Interviewer: What is the target?

Designer: Precorrin-2 dehydrogenase from Nitrososphaerota, or possibly one domain of it. The site spans a short strand, the loop after it and neighbouring helices.

Interviewer: The binder is a nanobody, numbered sequentially rather than by an antibody scheme.

Target: MATTTDKVLNRKIVEKARKMKSYAYASDDPEISDFSHPSVINIADTVQVGISTGGSSPAMARKIKIKTESFLKKNISSEDIYQIKLQKFARIEAKQVLSTQLDRKKFLYGVMNDKRVKGLLKEGKYKMAQGRVKKMLRKLT

Starting nanobody: QVQLQESGGGLVQPGGSLRLSCAASGTIDSSYDMGWYRQAPGKERELVASIWKKGFIFYAESVEGRFTISRDNVKNTLYLQMNSLKPEDTAMYYCRDLWSNSWGQGTQVTVSS

Co-folded model of the target and the binder:
Amino acid sequence: MATTTDKVLNRKIVEKARKMKSYAYASDDPEISDFSHPSVINIADTVQVGISTGGSSPAMARKIKIKTESFLKKNISSEDIYQIKLQKFARIEAKQVLSTQLDRKKFLYGVMNDKRVKGLLKEGKYKMAQGRVKKMLRKLT
Amino acid sequence: QVQLQESGGGLVQPGGSLRLSCAASGTIDSSYDMGWYRQAPGKERELVASIWKKGFIFYAESVEGRFTISRDNVKNTLYLQMNSLKPEDTAMYYCRDLWSNSWGQGTQVTVSS
Repeated sequence: MATTTDKVLNRKIVEKARKMKSYAYASDDPEISDFSHPSVINIADTVQVGISTGGSSPAMARKIKIKTESFLKKNISSEDIYQIKLQKFARIEAKQVLSTQLDRKKFLYGVMNDKRVKGLLKEGKYKMAQGRVKKMLRKLT
Repeated sequence: QVQLQESGGGLVQPGGSLRLSCAASGTIDSSYDMGWYRQAPGKERELVASIWKKGFIFYAESVEGRFTISRDNVKNTLYLQMNSLKPEDTAMYYCRDLWSNSWGQGTQVTVSS
């Protein structure tokens, strides 16, 4: 017998689920598998969103998951996914040359909001977006 | 729900080429976000190529310029053309809907001298 509660879901997934005002939860009903875990929406193994009804209704958890996934498919794009990957790159680069956490945060927000970066990501030009990040970083130093 | 089956893996020498195929039981047209992942022993799975709705394509830096993802809506098949293969490309390769939580059996690619 395997227990999957709590360990399947991490806190960043739970925060996104609460934002959508939905909690969905697998039931431990004897006619259903003997475990309890939230339904998880996965986006390119980069973003996870968990839904829990606290074990009250696996059928409703699935229904809410389907509704939530439909919303996310309309509102989260490839640009968002590759911005997350670019932010990791930018954080590593910024740590090498910007000494304070405040300066690094300002830089990362600058990258996130940069129209040239957004355009490059929409066109699938990730390597060029990395180059833009490096250029932006050089201007700060 | 679309079922996916990977094929086309094998043993190849460095510098060689392979073409992986991902056959779908249903339609995988331009409305689907699809990708190829790989996993070497003891390492995490990584997304190496993706093709998004509206046709946007992304590659991991390690494979850019060498790998090409494409899909054929008539054959309901996703492809990964892999050229200039390196020993580092040795892994189990999986195709997947980027929104799915499930994995197929994959197809093994081994690049050895």

How do they meet?

Designer: The binder's CDR3 runs along the target's strand, with Trp99 against target Ile41, Ile43, Glu69, Leu72 and Lys73. CDR2 covers the helical surface around target Tyr82. All structures and outcomes here are computed predictions, not measurements. Each step mutates the best binder so far, called the reference.

Interviewer: We begin with F58L and S100G. Phe58 rests on target Ser78, Tyr82 and Gly124, and Ser100 makes a backbone hydrogen bond with target Asn42.

Designer: The pair is expected to reduce affinity sharply. No reliable pose emerges, so the contacts cannot tell us why.

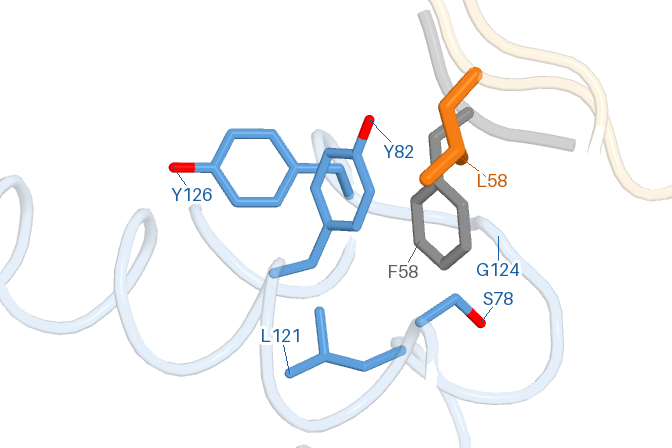
F58L near target Ser78, Tyr82 and Gly124, with the old side chain gray, the new one orange and target residues blue. In every panel, a dashed line is a polar contact in that particular model; the discussion ignores those that don't recur across predictions.

Interviewer: What about S50M with L98Y? Ser50 hydrogen-bonds to target Tyr82, while Leu98 lies against target Ala44 and pairs with its backbone.

Designer: That is predicted to be strongly deleterious, and the binder finds no convincing position. Both side chains grow, so crowding is possible.

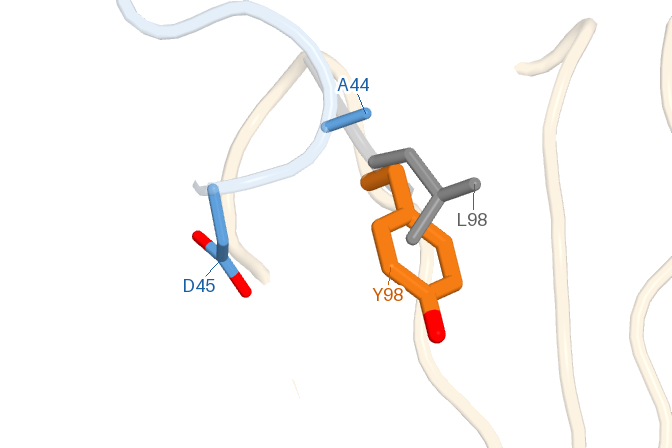
L98Y beside target Ala44 and Asp45.

Interviewer: Next come K53L and F56Y. Lys53 grazes target Lys73, and Phe56 leans on target Lys122.

Designer: They are expected to reduce affinity. Tyr56 keeps the Lys122 contact, but Leu53 has no consistent partner and binder Trp52 loses target Tyr82, which may be the cost.

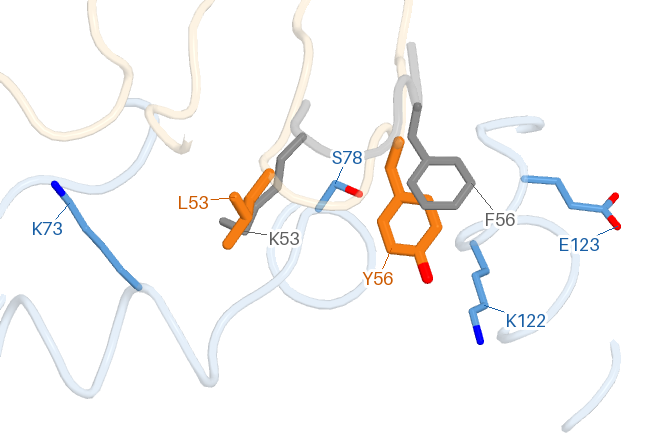
F56Y and K53L with target Lys73, Ser78, Lys122 and Glu123.

Interviewer: And L98Y with S100Y, where the old residues bond through their backbones to target Ala44 and Asn42?

Designer: The prediction is strongly deleterious, with no dependable pose. Two added rings may be hard to fit along the strand.

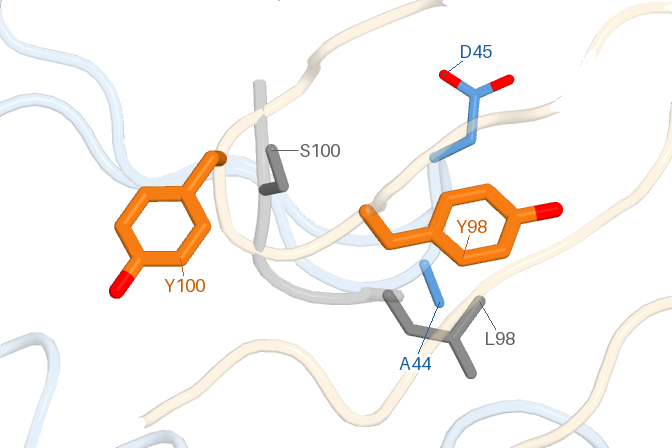
L98Y and S100Y near target Ala44 and Asp45.

Interviewer: R96N and L98N replace the arginine that forms a salt bridge with target Asp45 and the leucine on target Ala44.

Designer: Expect a large reduction in affinity. The complex cannot be placed with confidence. Asparagine offers neither arginine's charge nor leucine's nonpolar surface, and either loss could matter.

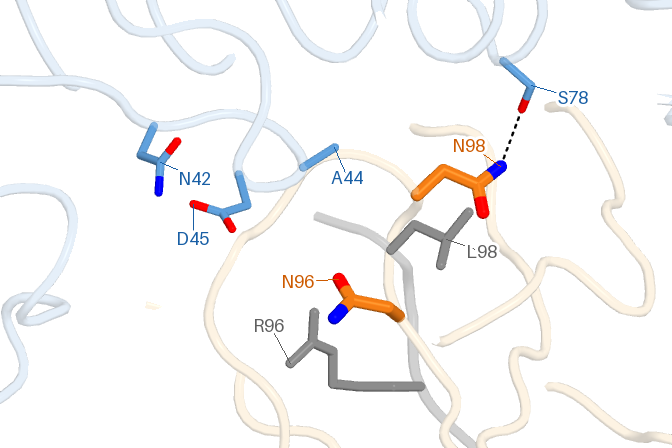
L98N and R96N among target Asn42, Ala44, Asp45 and Ser78.

Interviewer: How do L98W and S100V fare, again at the positions facing target Ala44 and Asn42?

Designer: They are predicted to be highly deleterious, leaving the pose uncertain. Both replacements are hydrophobic, so extra greasy surface is apparently not enough.

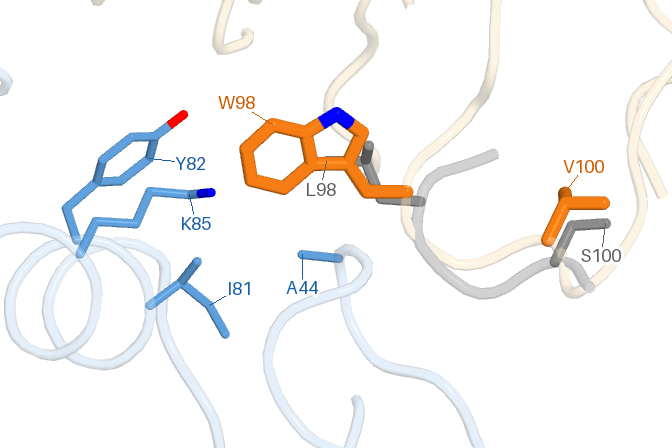
L98W and S100V with target Ala44, Ile81, Tyr82 and Lys85.

Interviewer: Now S100T and N101L. Ser100 bonds to target Asn42, and Asn101 to the backbone of target Val40.

Designer: This step is predicted to be deleterious. Thr100 retains the backbone bond, and Leu101 trades its hydrogen bond for packing on Val40 and Asn42. Farther off, binder Phe58 loses target Ser78 and Gly124, perhaps because the nanobody sits a little differently.

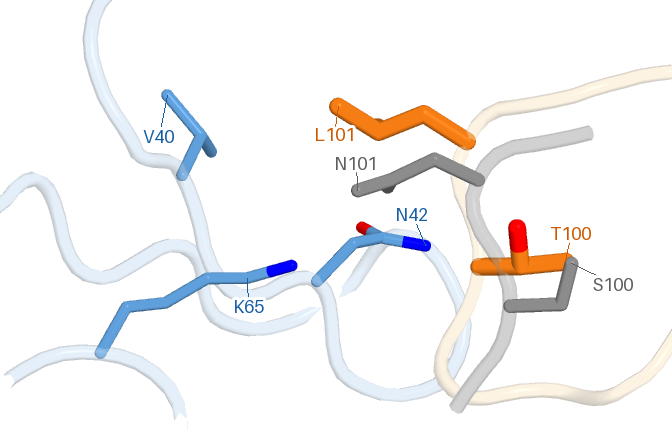
N101L and S100T near target Val40, Asn42 and Lys65.

Interviewer: Take F58Y with L98Y. Phe58 covers target Ser78, Tyr82 and Gly124, and Leu98 meets target Ala44.

Designer: Affinity is expected to fall steeply, and no trustworthy pose appears. Every pair that replaces Leu98 has gone this way, which casts suspicion on that position without isolating it. The starting design remains the reference.

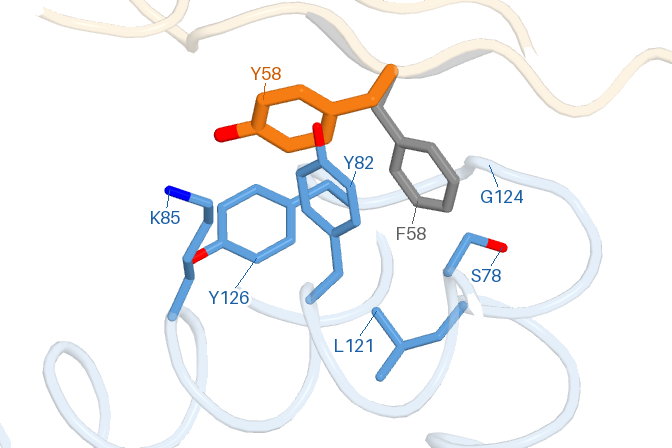
F58Y laid onto the earlier design's pose, near target Ser78, Tyr82, Leu121 and Gly124.

Interviewer: What of F56K and S100G? Phe56 touches target Lys122, and Ser100 has its backbone bond to target Asn42.

Designer: Together they are expected to enhance affinity, and they become the reference. Lys56 forms a salt bridge with target Glu79, and framework residues Glu61 and Glu64 now reach target Lys127. Gly100 keeps the bond to Asn42, which needs no side chain. The new charge pairing is a plausible reason, though the two mutations share the credit.

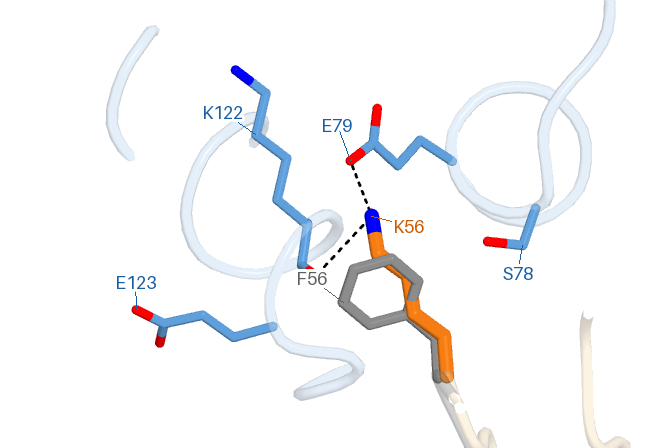
F56K with target Ser78, Glu79, Lys122 and Glu123.

Interviewer: Then K54G and N101L. Lys54 has no lasting partner, while Asn101 bonds to the backbone of target Val40.

Designer: These are predicted to be beneficial, and both carry forward. Gly54 also makes no steady contact. Leu101 packs on target His37 and Asn42, and binder Lys56 gains target Lys122, although binder Tyr37 loses its hydrogen bond to target Asp45. The added packing may help, but N101L also appeared in a deleterious pair, so its partner or background seems to matter.

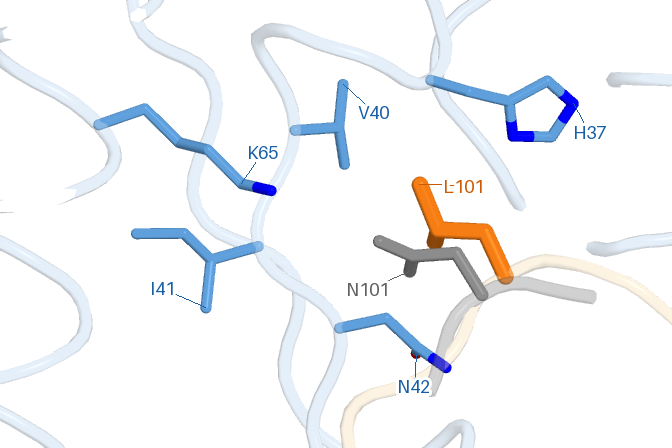
N101L near target His37, Val40, Ile41 and Asn42.

Interviewer: Consider S50G and Y59S. Ser50 hydrogen-bonds to target Tyr82, and Tyr59 just brushes target Tyr126.

Designer: A large drop in affinity is expected. Neither new residue holds a contact, binder Lys56 leaves target Lys122, and binder Phe58 leaves target Leu121. Removing the serine hydroxyl and a neighbouring ring probably loosens CDR2's fit.

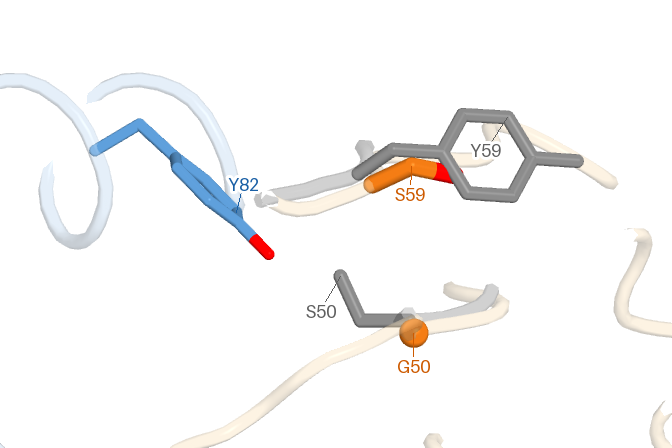
S50G and Y59S with target Tyr82.

Interviewer: What happens with K53N and R96G? Lys53 only skims target Lys73, and Arg96 pairs with target Asp45.

Designer: The step is predicted to be strongly deleterious. Both positions lose contact and the nanobody shifts. Its framework Arg45 takes over the bridge to target Asp45, and its Leu47 meets target Ala44. Binder Phe58 swaps target Leu121 for Tyr126, while binder Lys56 lets go of target Lys122. I infer that Arg96 helps fix the orientation, and a bridge from elsewhere is a poor substitute.

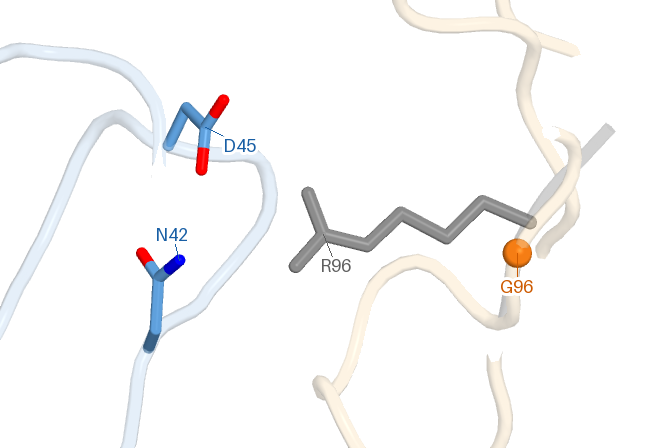
R96G near target Asn42 and Asp45.

Interviewer: Next, F58L and Y59F. Phe58 now spans target Ser78, Tyr82, Leu121 and Gly124, and Tyr59 lightly touches target Tyr126.

Designer: They are expected to reduce affinity. Leu58 keeps only Tyr82 and Gly124, and Phe59 merely grazes Tyr82 and Tyr126. Binder Tyr37 regains its bond to target Asp45, but binder Trp52 loses target Tyr82. Leucine probably covers this patch less well than a flat ring.

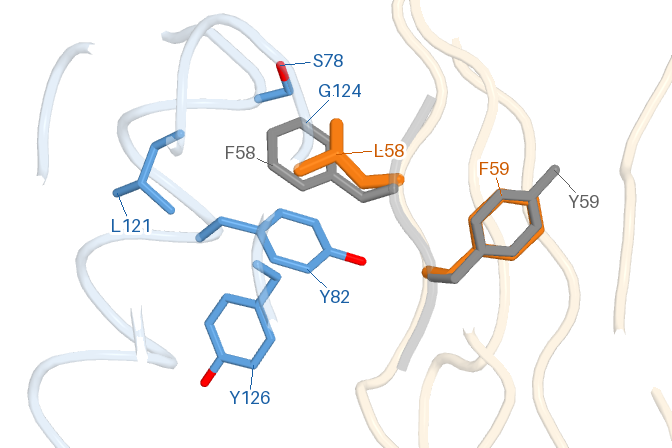
F58L and Y59F with target Ser78, Tyr82, Leu121, Gly124 and Tyr126.

Interviewer: And L98V with W99M? Leu98 sits on target Ala44, and Trp99 on target Ile41, Ile43, Glu69, Leu72 and Lys73.

Designer: Predicted affinity is greatly reduced, with no credible pose. Methionine would struggle to fill the space of tryptophan's double ring, but Leu98 changes too, so the cause is unresolved.

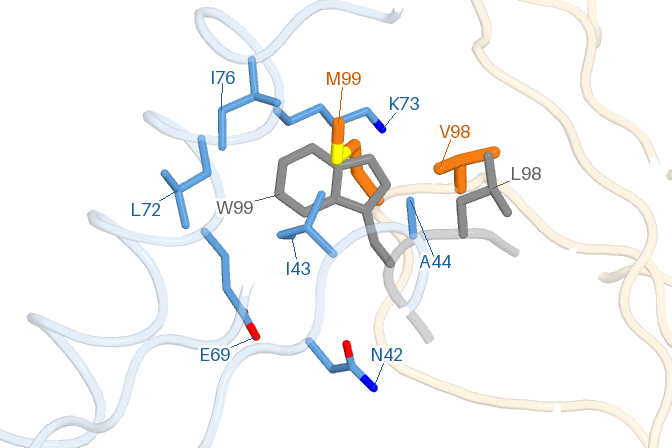
W99M and L98V near target Ile43, Ala44, Glu69, Leu72 and Lys73.

Interviewer: R96Y and L98S change the partners of target Asp45 and Ala44.

Designer: That combination is predicted to be severely deleterious and yields no settled pose. Tyrosine cannot form the salt bridge, and serine supplies little packing. Larger, smaller and polar replacements for Leu98 have now all appeared in pairs with this outcome.

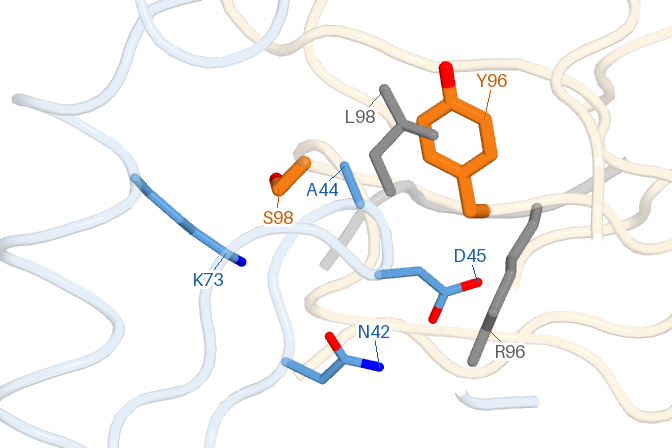
L98S and R96Y with target Asn42, Ala44, Asp45 and Lys73.

Interviewer: How about F58Y and L101I? Phe58 contacts target Ser78, Tyr82, Leu121 and Gly124, and Leu101 contacts target His37 and Asn42.

Designer: This pair is expected to enhance affinity and becomes the reference. Tyr58 still packs on Ser78, Tyr82 and Gly124, and adds hydrogen bonds to Ser78 and the Leu121 backbone. Ile101 keeps only Asn42. The added hydroxyl is the likelier contributor, although it is not isolated, and this suggests L98Y was the trouble in the earlier F58Y pair.

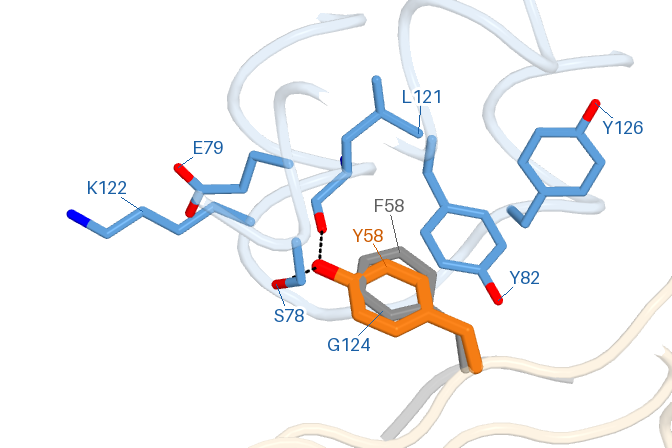
F58Y among target Ser78, Tyr82, Leu121 and Gly124.

Interviewer: Now S50K and G100S. Ser50 bonds to target Tyr82, and the Gly100 backbone to target Asn42.

Designer: They are predicted to be strongly deleterious, with no well-defined pose. The starting design docked with serine at 100, so I suspect the long, charged lysine, which may not fit beside Tyr82.

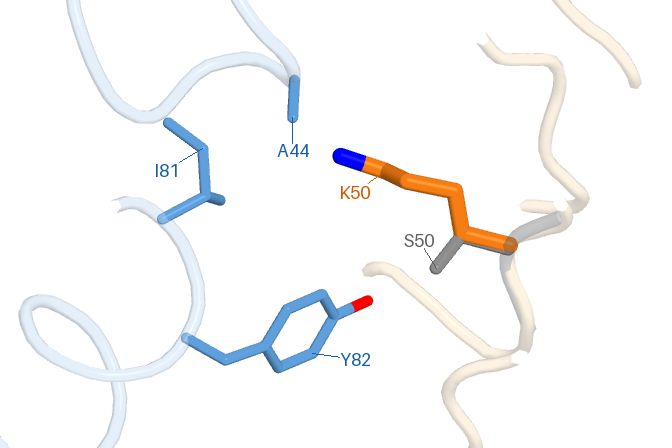
S50K laid onto the earlier design's pose, near target Ala44, Ile81 and Tyr82.

Interviewer: What about Y58D and I101N? Tyr58 engages target Ser78, Tyr82, Leu121 and Gly124, and Ile101 rests on target Asn42.

Designer: Affinity is expected to be much reduced. Asp58 keeps a bond to Ser78 and contact with Tyr82, while Asn101 hardly reaches target Val40 and Asn42. Binder Ser50 and Trp52 both lose Tyr82. Binder Lys56 abandons target Glu79 for Ser78 and the Leu121 backbone, and binder Tyr37 bonds to the target's Ala44 backbone. Those new bonds apparently cannot make up for the lost ring and salt bridge.

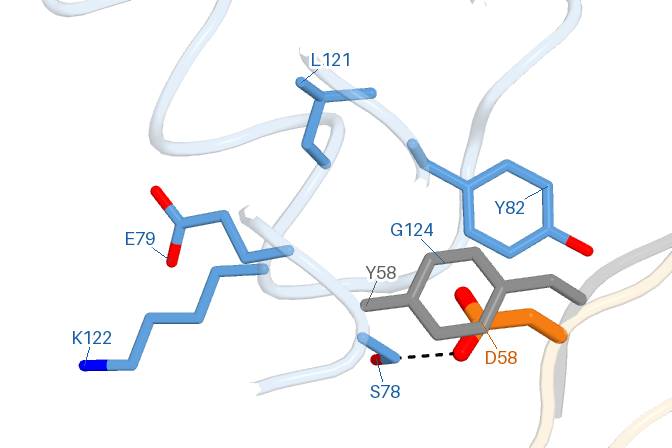
Y58D with target Ser78, Glu79, Tyr82, Leu121 and Gly124.

Interviewer: Which design is best overall?

Designer: The one carrying K54G, F56K, F58Y, S100G and N101I. Its interface is confidently modelled, and it is expected to have much greater affinity than the start.

Final nanobody: QVQLQESGGGLVQPGGSLRLSCAASGTIDSSYDMGWYRQAPGKERELVASIWKGGKIYYAESVEGRFTISRDNVKNTLYLQMNSLKPEDTAMYYCRDLWGISWGQGTQVTVSS

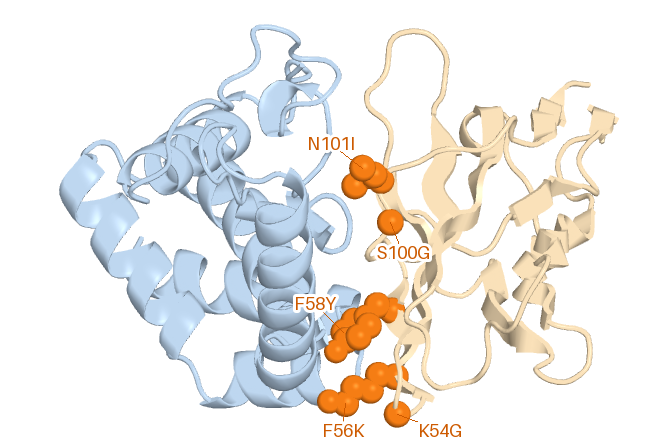
The final complex, with the target pale blue, the binder pale orange and side chains that differ from the start as orange spheres.

Interviewer: So what does this target want from a binder?

Designer: In CDR3, the predictions favor keeping Arg96 opposite target Asp45, Leu98 against target Ala44, and the broad ring of Trp99 between the target's strand and helix. Position 100 bonds through its backbone to target Asn42, so glycine suffices. Leucine or isoleucine at 101 can pack on that same residue.

In CDR2, they favor a small hydroxyl at 50 and Trp52 around target Tyr82, with a positive charge at 56 for target Glu79. Tyrosine suits 58, offering both a ring and hydrogen bonds to target Ser78 and the Leu121 backbone. Framework Glu61 and Glu64 lie against target Lys127.

They disfavor replacing Leu98, removing the charge at 96, enlarging or deleting the side chain at 50, and giving up the ring at 58. Since every step changes two residues, each preference is an inference from pairs.